Interviewer: The target is a bacterial DUF7768 domain-containing protein: MKRIFVCSPFAGDIARNVKVAEALCRRVMRNGHAPFAPHLLYPTFTDDSVPEQRETGIACGLAYMECCDEVWAFTGNGISSGMRLELDRAGQLGKPILEIAEV

The starting nanobody, numbered sequentially, is: EVQLVESGGGLVQPGGSLTLSCAASGSVSSIYSVAWYRQAPGKKRELVAEIFSSGVIMYMDSVKGRFTISRDNAKNSVYLQMNSLRAEDTAVYYCAAFTFDGHDDETEHWGQGTLVTVSS

Predicted structure:
Amino acid sequence: MKRIFVCSPFAGDIARNVKVAEALCRRVMRNGHAPFAPHLLYPTFTDDSVPEQRETGIACGLAYMECCDEVWAFTGNGISSGMRLELDRAGQLGKPILEIAEV
Amino acid sequence: EVQLVESGGGLVQPGGSLTLSCAASGSVSSIYSVAWYRQAPGKKRELVAEIFSSGVIMYMDSVKGRFTISRDNAKNSVYLQMNSLRAEDTAVYYCAAFTFDGHDDETEHWGQGTLVTVSS
């Protein structure tokens, strides 16, 4: 079972973006892998609208990316600033990136 | 401040090729990714390709295998090689650079755009 970092938008239309992230997590599980979606986790106990708390949440997700085997990125709605940080870090860590246009 | 100048747009027949260039100047060391966007008449601006300082490259699905993004660090330039051009590739192409100041404060820098027209 691989550990998959789920990279998709959160800010903006949060309700829609949460539904997309959940669908990506279900797809990861259907493929026999373990999803890690920091943007579904950290906002439950941080305020993503407060810049310092958002930055901390992103940093926590990046710390756990080191333990992930792959990154699966939903790019169908573009690339957000949070996703850019995650994609650049995945490149630095040499993690395979799978681009997903549709969920 | 980052300044971007695009070039290389023009009129081309279907199946043809063009190379777009994006020359960056100013505070270029703070750039962590450069992207090409395009906007066709009546459509939203859409990401075409992006190259990250880490070497990660991303393409939209419709251009994969036809377009190649590359960087020349000595010239502070990013290129988009467009092959097998189609009528639907007709758009104004924009270069965008994204800079990061050590907090989650991304700043977008945009060029003025270069027109690509694919027409028989």

Designer: All structures and binding effects here come from computation, not measurement.

Interviewer: Does the nanobody mutant with Tyr32→Gly and Ser54→Arg keep binding intact?

Designer: No, predicted binding is severely impaired. In the starting design, our template, Ser54 in CDR2 hydrogen-bonds to target Asp88, which Tyr32 in CDR1 grazes. The mutant has no reliable pose. Arginine may crowd that snug site, but either substitution could be responsible.

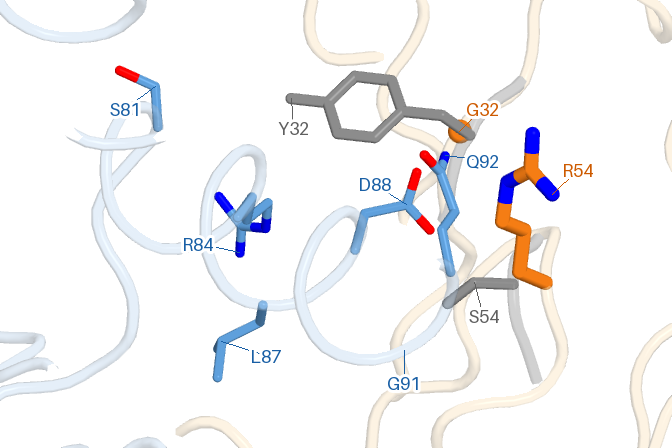
Ser54→Arg and Tyr32→Gly overlaid on the template pose near target Asp88, with old side chains gray, new ones orange and target residues blue. The close-ups each come from a single predicted structure, whose polar contacts are dashed; the discussion ignores those that don't recur across predictions.

Interviewer: How would Phe52→Tyr with Tyr59→Arg change the interaction?

Designer: It is predicted to weaken greatly. In the template's CDR2, Phe52 rests against target Arg84, Leu87 and Asp88, while Tyr59 only brushes target Glu99. An added hydroxyl might fit poorly at 52, but the mutant cannot be placed confidently, and the two effects are inseparable.

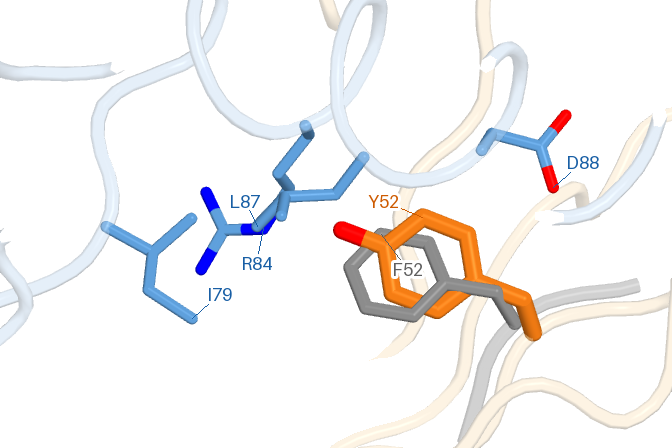
Phe52→Tyr overlaid on the template pose among target Ile79, Arg84, Leu87 and Asp88.

Interviewer: Is the mutant with Val56→Tyr and Asp104→Phe a stronger binder or a weaker one?

Designer: Much stronger, by prediction, and it becomes the template. In CDR3, position 104 trades its salt bridge with target Arg54 for a backbone hydrogen bond, and its contacts extend from target Glu55 and Ile58 to Leu62 and Leu85. In CDR2, Tyr56 adds target Leu87 and a hydrogen bond to Glu99. Burying more hydrophobic surface plausibly helps, though this pair credits neither substitution alone.

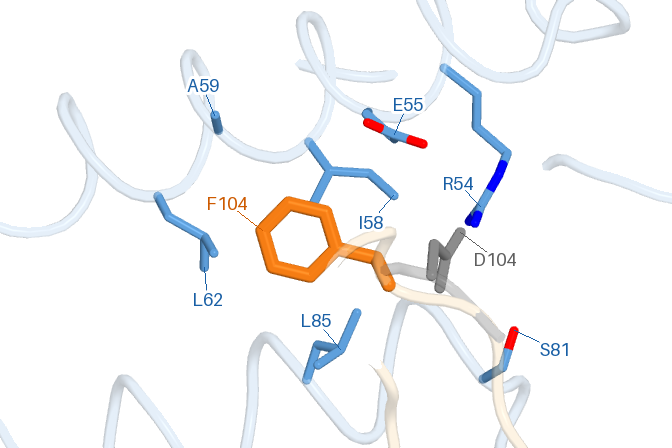
Asp104→Phe beside target Arg54, Ile58, Leu62 and Leu85.

Interviewer: Is Met58→Ile with Asp105→Glu deleterious?

Designer: No, it is modelled as advantageous, and both join the template. Position 58 in CDR2 still meets target Ile79 and Glu99, and 105 in CDR3 keeps its salt bridge to target Arg54. The contacts don't explain the gain.

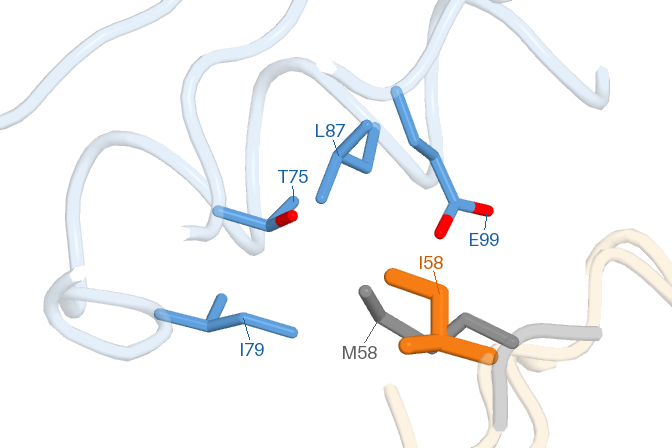
Met58→Ile near target Thr75, Ile79 and Glu99.

Interviewer: Does Glu105→Arg leave binding intact?

Designer: No, predicted binding suffers badly, with no dependable pose. Glu105 pairs with target Arg54, so reversing its charge probably turns attraction into repulsion.

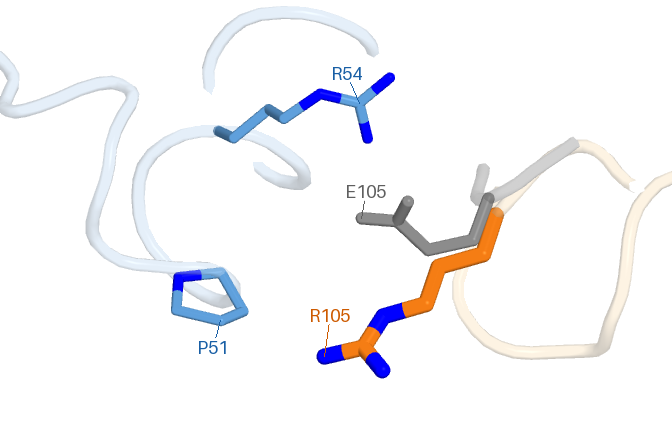
Glu105→Arg overlaid on the template pose near target Pro51 and Arg54.

Interviewer: What would the reversion Tyr56→Val do to the interaction?

Designer: It is expected to strengthen it, so valine returns to the template. The hydrogen bond to target Glu99 goes, contact with target Ile97 stays, and binder Glu50 and Phe52 now reach target Ile79. The smaller residue may let CDR2 settle better, which suggests Phe104 drives the earlier paired gain.

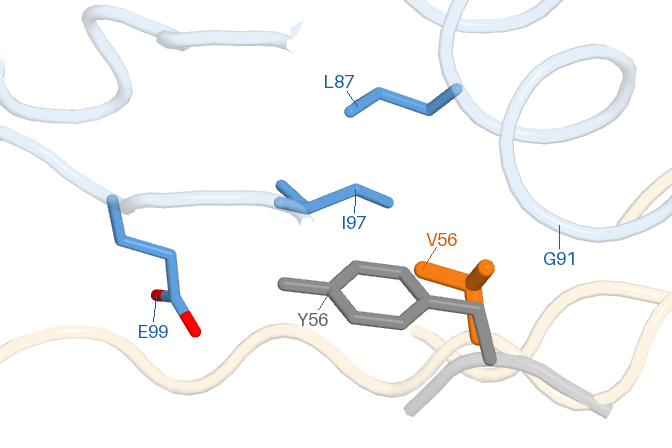
Tyr56→Val beside target Leu87, Ile97 and Glu99.

Interviewer: Do Ser54→Asn and Glu105→Tyr make a stronger binder or a weaker one?

Designer: A weaker one, as computed. Asn54 keeps some hydrogen bonds to target Asp88 but loses the one from its own backbone. Tyr105 lies against target Pro51 and Arg54 without a salt bridge. Either loss could matter.

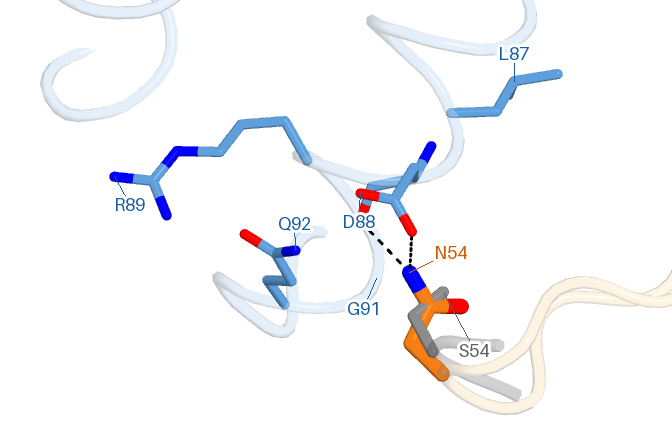
Ser54→Asn near target Asp88, Gly91 and Gln92.

Interviewer: Is Phe98→Tyr with Glu105→Asp harmful to binding?

Designer: Yes, in the prediction. Tyr98 in CDR3 keeps its contact with target Arg84 and adds a hydrogen bond, while Asp105 still pairs with target Arg54. Nothing in those contacts accounts for the decline, and an extra hydrogen bond evidently guarantees no gain.

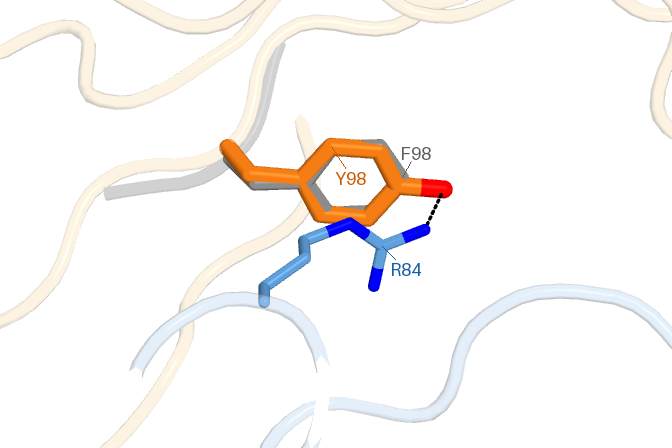
Phe98→Tyr beside target Arg84.

Interviewer: Does binding survive Phe104→Tyr?

Designer: Yes, predicted binding is essentially untouched. Both rings cover target Glu55, Ile58, Ala59, Leu62 and Leu85, so the hydroxyl seems tolerated without contributing. The template keeps phenylalanine.

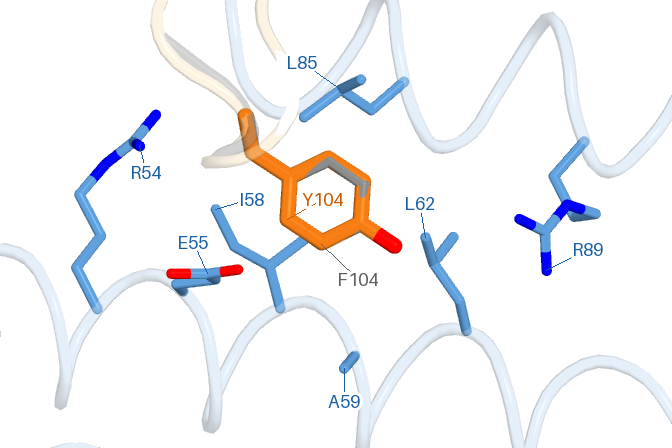
Phe104→Tyr among target Ile58, Ala59, Leu62 and Leu85.

Interviewer: How would Phe98→Trp change the interaction?

Designer: It would weaken sharply, according to the prediction. Tryptophan still leans on target Arg84, while binder Phe52 loses target Ile79. That small change hardly explains the drop, though the larger ring may disturb the residues gathered around that arginine.

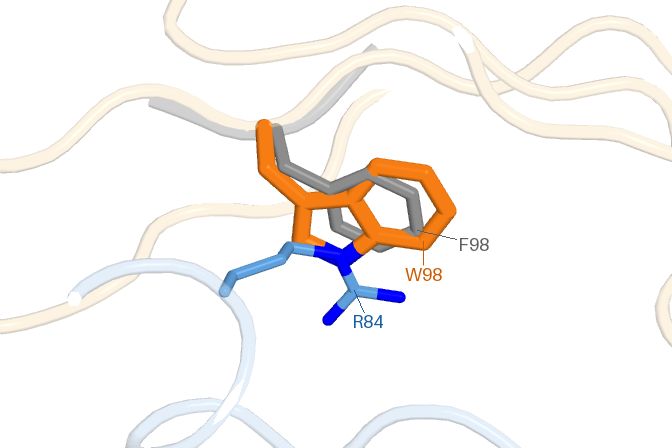
Phe98→Trp beside target Arg84.

Interviewer: Which describes Tyr59→His with Phe104→Val, stronger or weaker than the template?

Designer: Weaker, as modelled. Position 59 stays at the fringe of target Glu99. Val104 no longer reaches target Ala59 or Leu62, and target Arg54 loses both its hydrogen bond with 104 and its salt bridge with binder Glu105. Valine looks too short for the patch, although His59 may contribute.

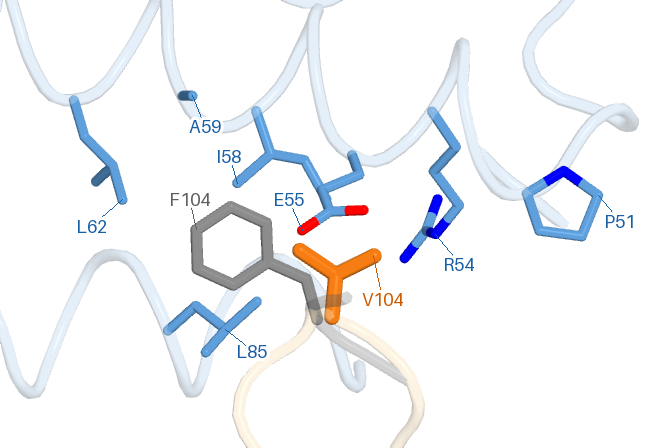
Phe104→Val near target Arg54, Ile58, Leu62 and Leu85.

Interviewer: Is Phe104→Asp alone deleterious?

Designer: Yes, predicted binding falls. Of the ring's packing partners only target Leu85 remains, the new carboxylate sits near the like charge of target Glu55, and binder Glu105 loses its salt bridge. This supports a preference for a large, uncharged side chain here.

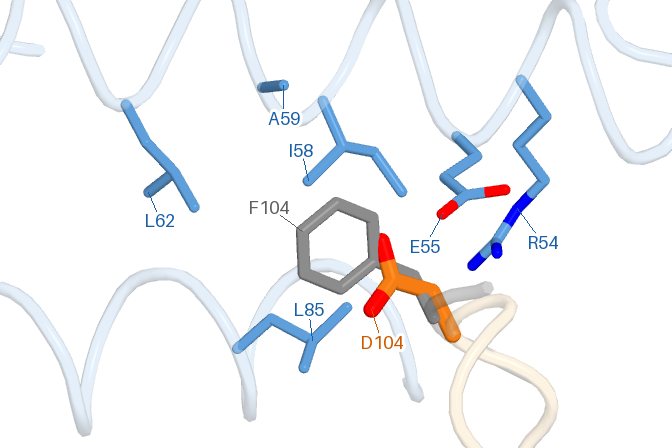
Phe104→Asp near target Arg54, Glu55 and Leu85.

Interviewer: Does Gly102→Arg leave binding intact?

Designer: Yes, computed binding is about the same, and glycine stays. Either residue at this CDR3 position only skims target Glu55, so the added charge apparently finds no close partner.

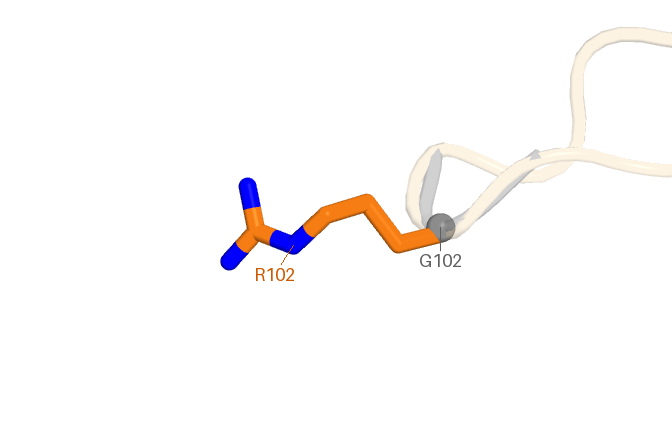
Gly102→Arg, with no target residue near enough to draw.

Interviewer: How would Glu106→Gln affect the interaction?

Designer: The prediction suggests little change, so glutamate stays. This CDR3 residue still touches target Ser81, and a hydrogen bond replaces its salt bridge to target Arg84. A neutral polar partner seems sufficient, perhaps because binder Glu50 also pairs with that arginine.

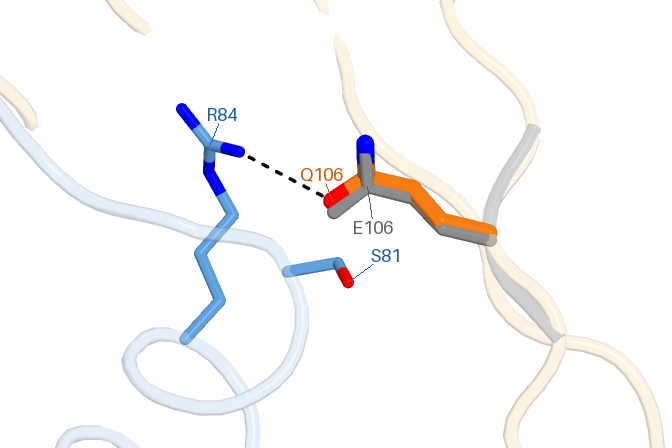
Glu106→Gln beside target Ser81 and Arg84.

Interviewer: Is the mutant with Ile58→Ser and Glu106→Tyr stronger or weaker?

Designer: Far weaker by prediction, with no trustworthy pose. Serine would probably forfeit the packing of binder Ile58 against target Thr75, Ile79 and Glu99, while tyrosine might crowd target Ser81 and Arg84. Their shares are unknown.

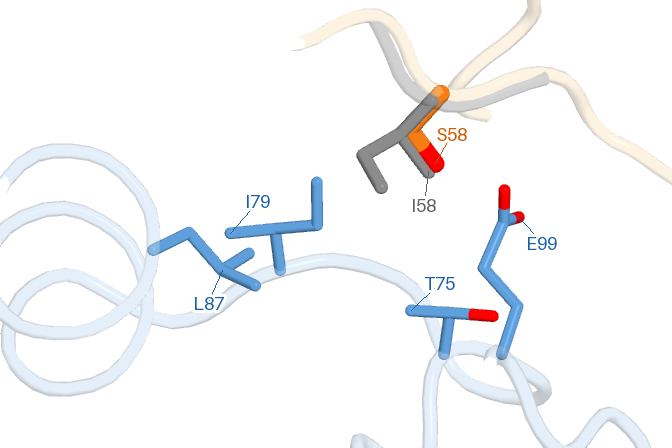
Ile58→Ser overlaid on the template pose near target Thr75, Ile79 and Glu99.

Interviewer: Is Ser54→Arg with His103→Tyr deleterious?

Designer: Yes, the predicted loss is large. The new arginine still touches target Asp88 but makes none of serine's hydrogen bonds, despite the opposite charges. In CDR3, position 103 gives up its hydrogen bond to target Glu55 and meets target Glu52 instead, while Phe104 loses target Ala59 and Leu62. Both loops appear disturbed.

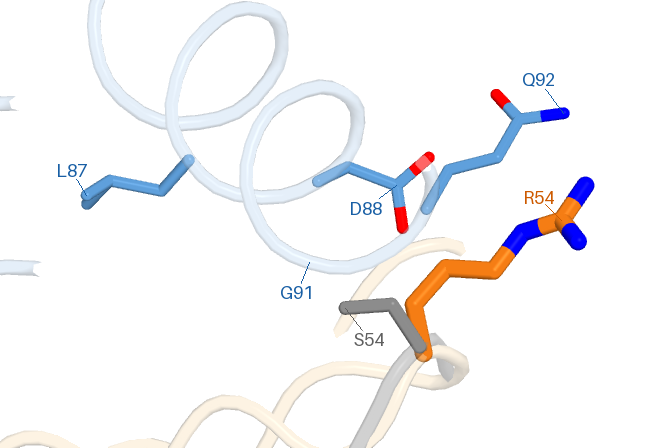
Ser54→Arg beside target Asp88, Gly91 and Gln92.

Interviewer: Do Ser54→Pro and Phe104→Arg preserve binding?

Designer: No, modelled binding is greatly impaired, and no convincing pose emerges. Proline lacks both the hydroxyl and the backbone NH that serine can offer target Asp88, and arginine would bring charge to a largely hydrophobic patch. Either could be costly.

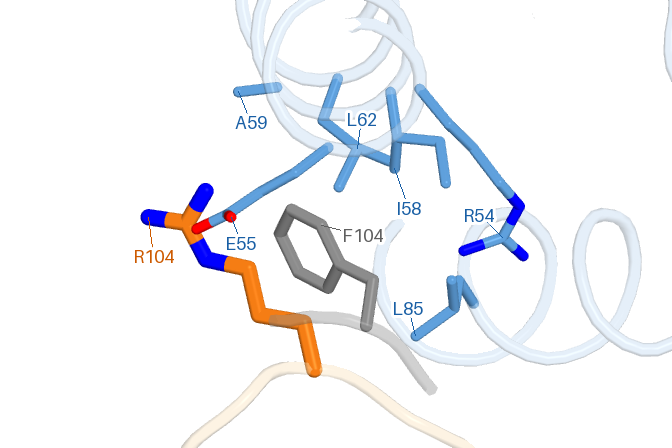
Phe104→Arg overlaid on the template pose near target Arg54, Ile58, Leu62 and Leu85.

Interviewer: Which design ranks best overall?

Designer: The template carrying Met58→Ile, Asp104→Phe and Asp105→Glu, predicted to bind far better than the start, with a confidently modelled interface: EVQLVESGGGLVQPGGSLTLSCAASGSVSSIYSVAWYRQAPGKKRELVAEIFSSGVIIYMDSVKGRFTISRDNAKNSVYLQMNSLRAEDTAVYYCAAFTFDGHFEETEHWGQGTLVTVSS

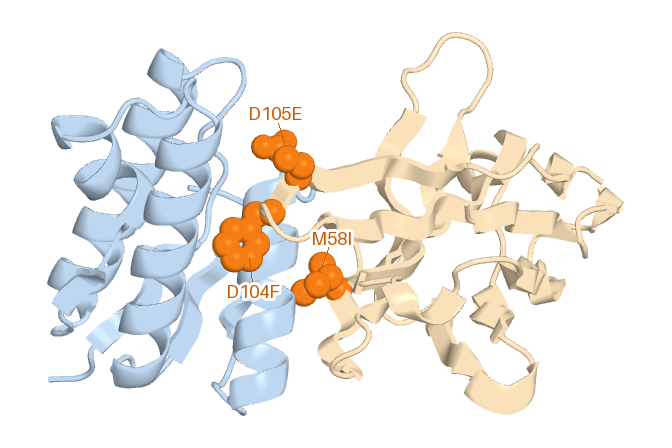
The final complex, target pale blue and binder pale orange, with side chains that differ from the start as orange spheres.

Interviewer: What does this target want from a binder?

Designer: The predictions favor phenylalanine or tyrosine at binder position 104, covering target Ile58, Ala59, Leu62 and Leu85, and an acid at 105 facing target Arg54. Around target Arg84, the best design has binder Tyr37, Glu50, Phe52 and Phe98, with glutamate or glutamine serving equally at 106. In CDR2, valine is favored over tyrosine at 56. Serine at 54, hydrogen-bonded to target Asp88, and a hydrophobic residue at 58 also look preferable, though that evidence comes from paired substitutions.

The predictions argue against arginine at 105, tryptophan at 98 and aspartate at 104, and, less directly, against shrinking 104 or replacing binder Ser54.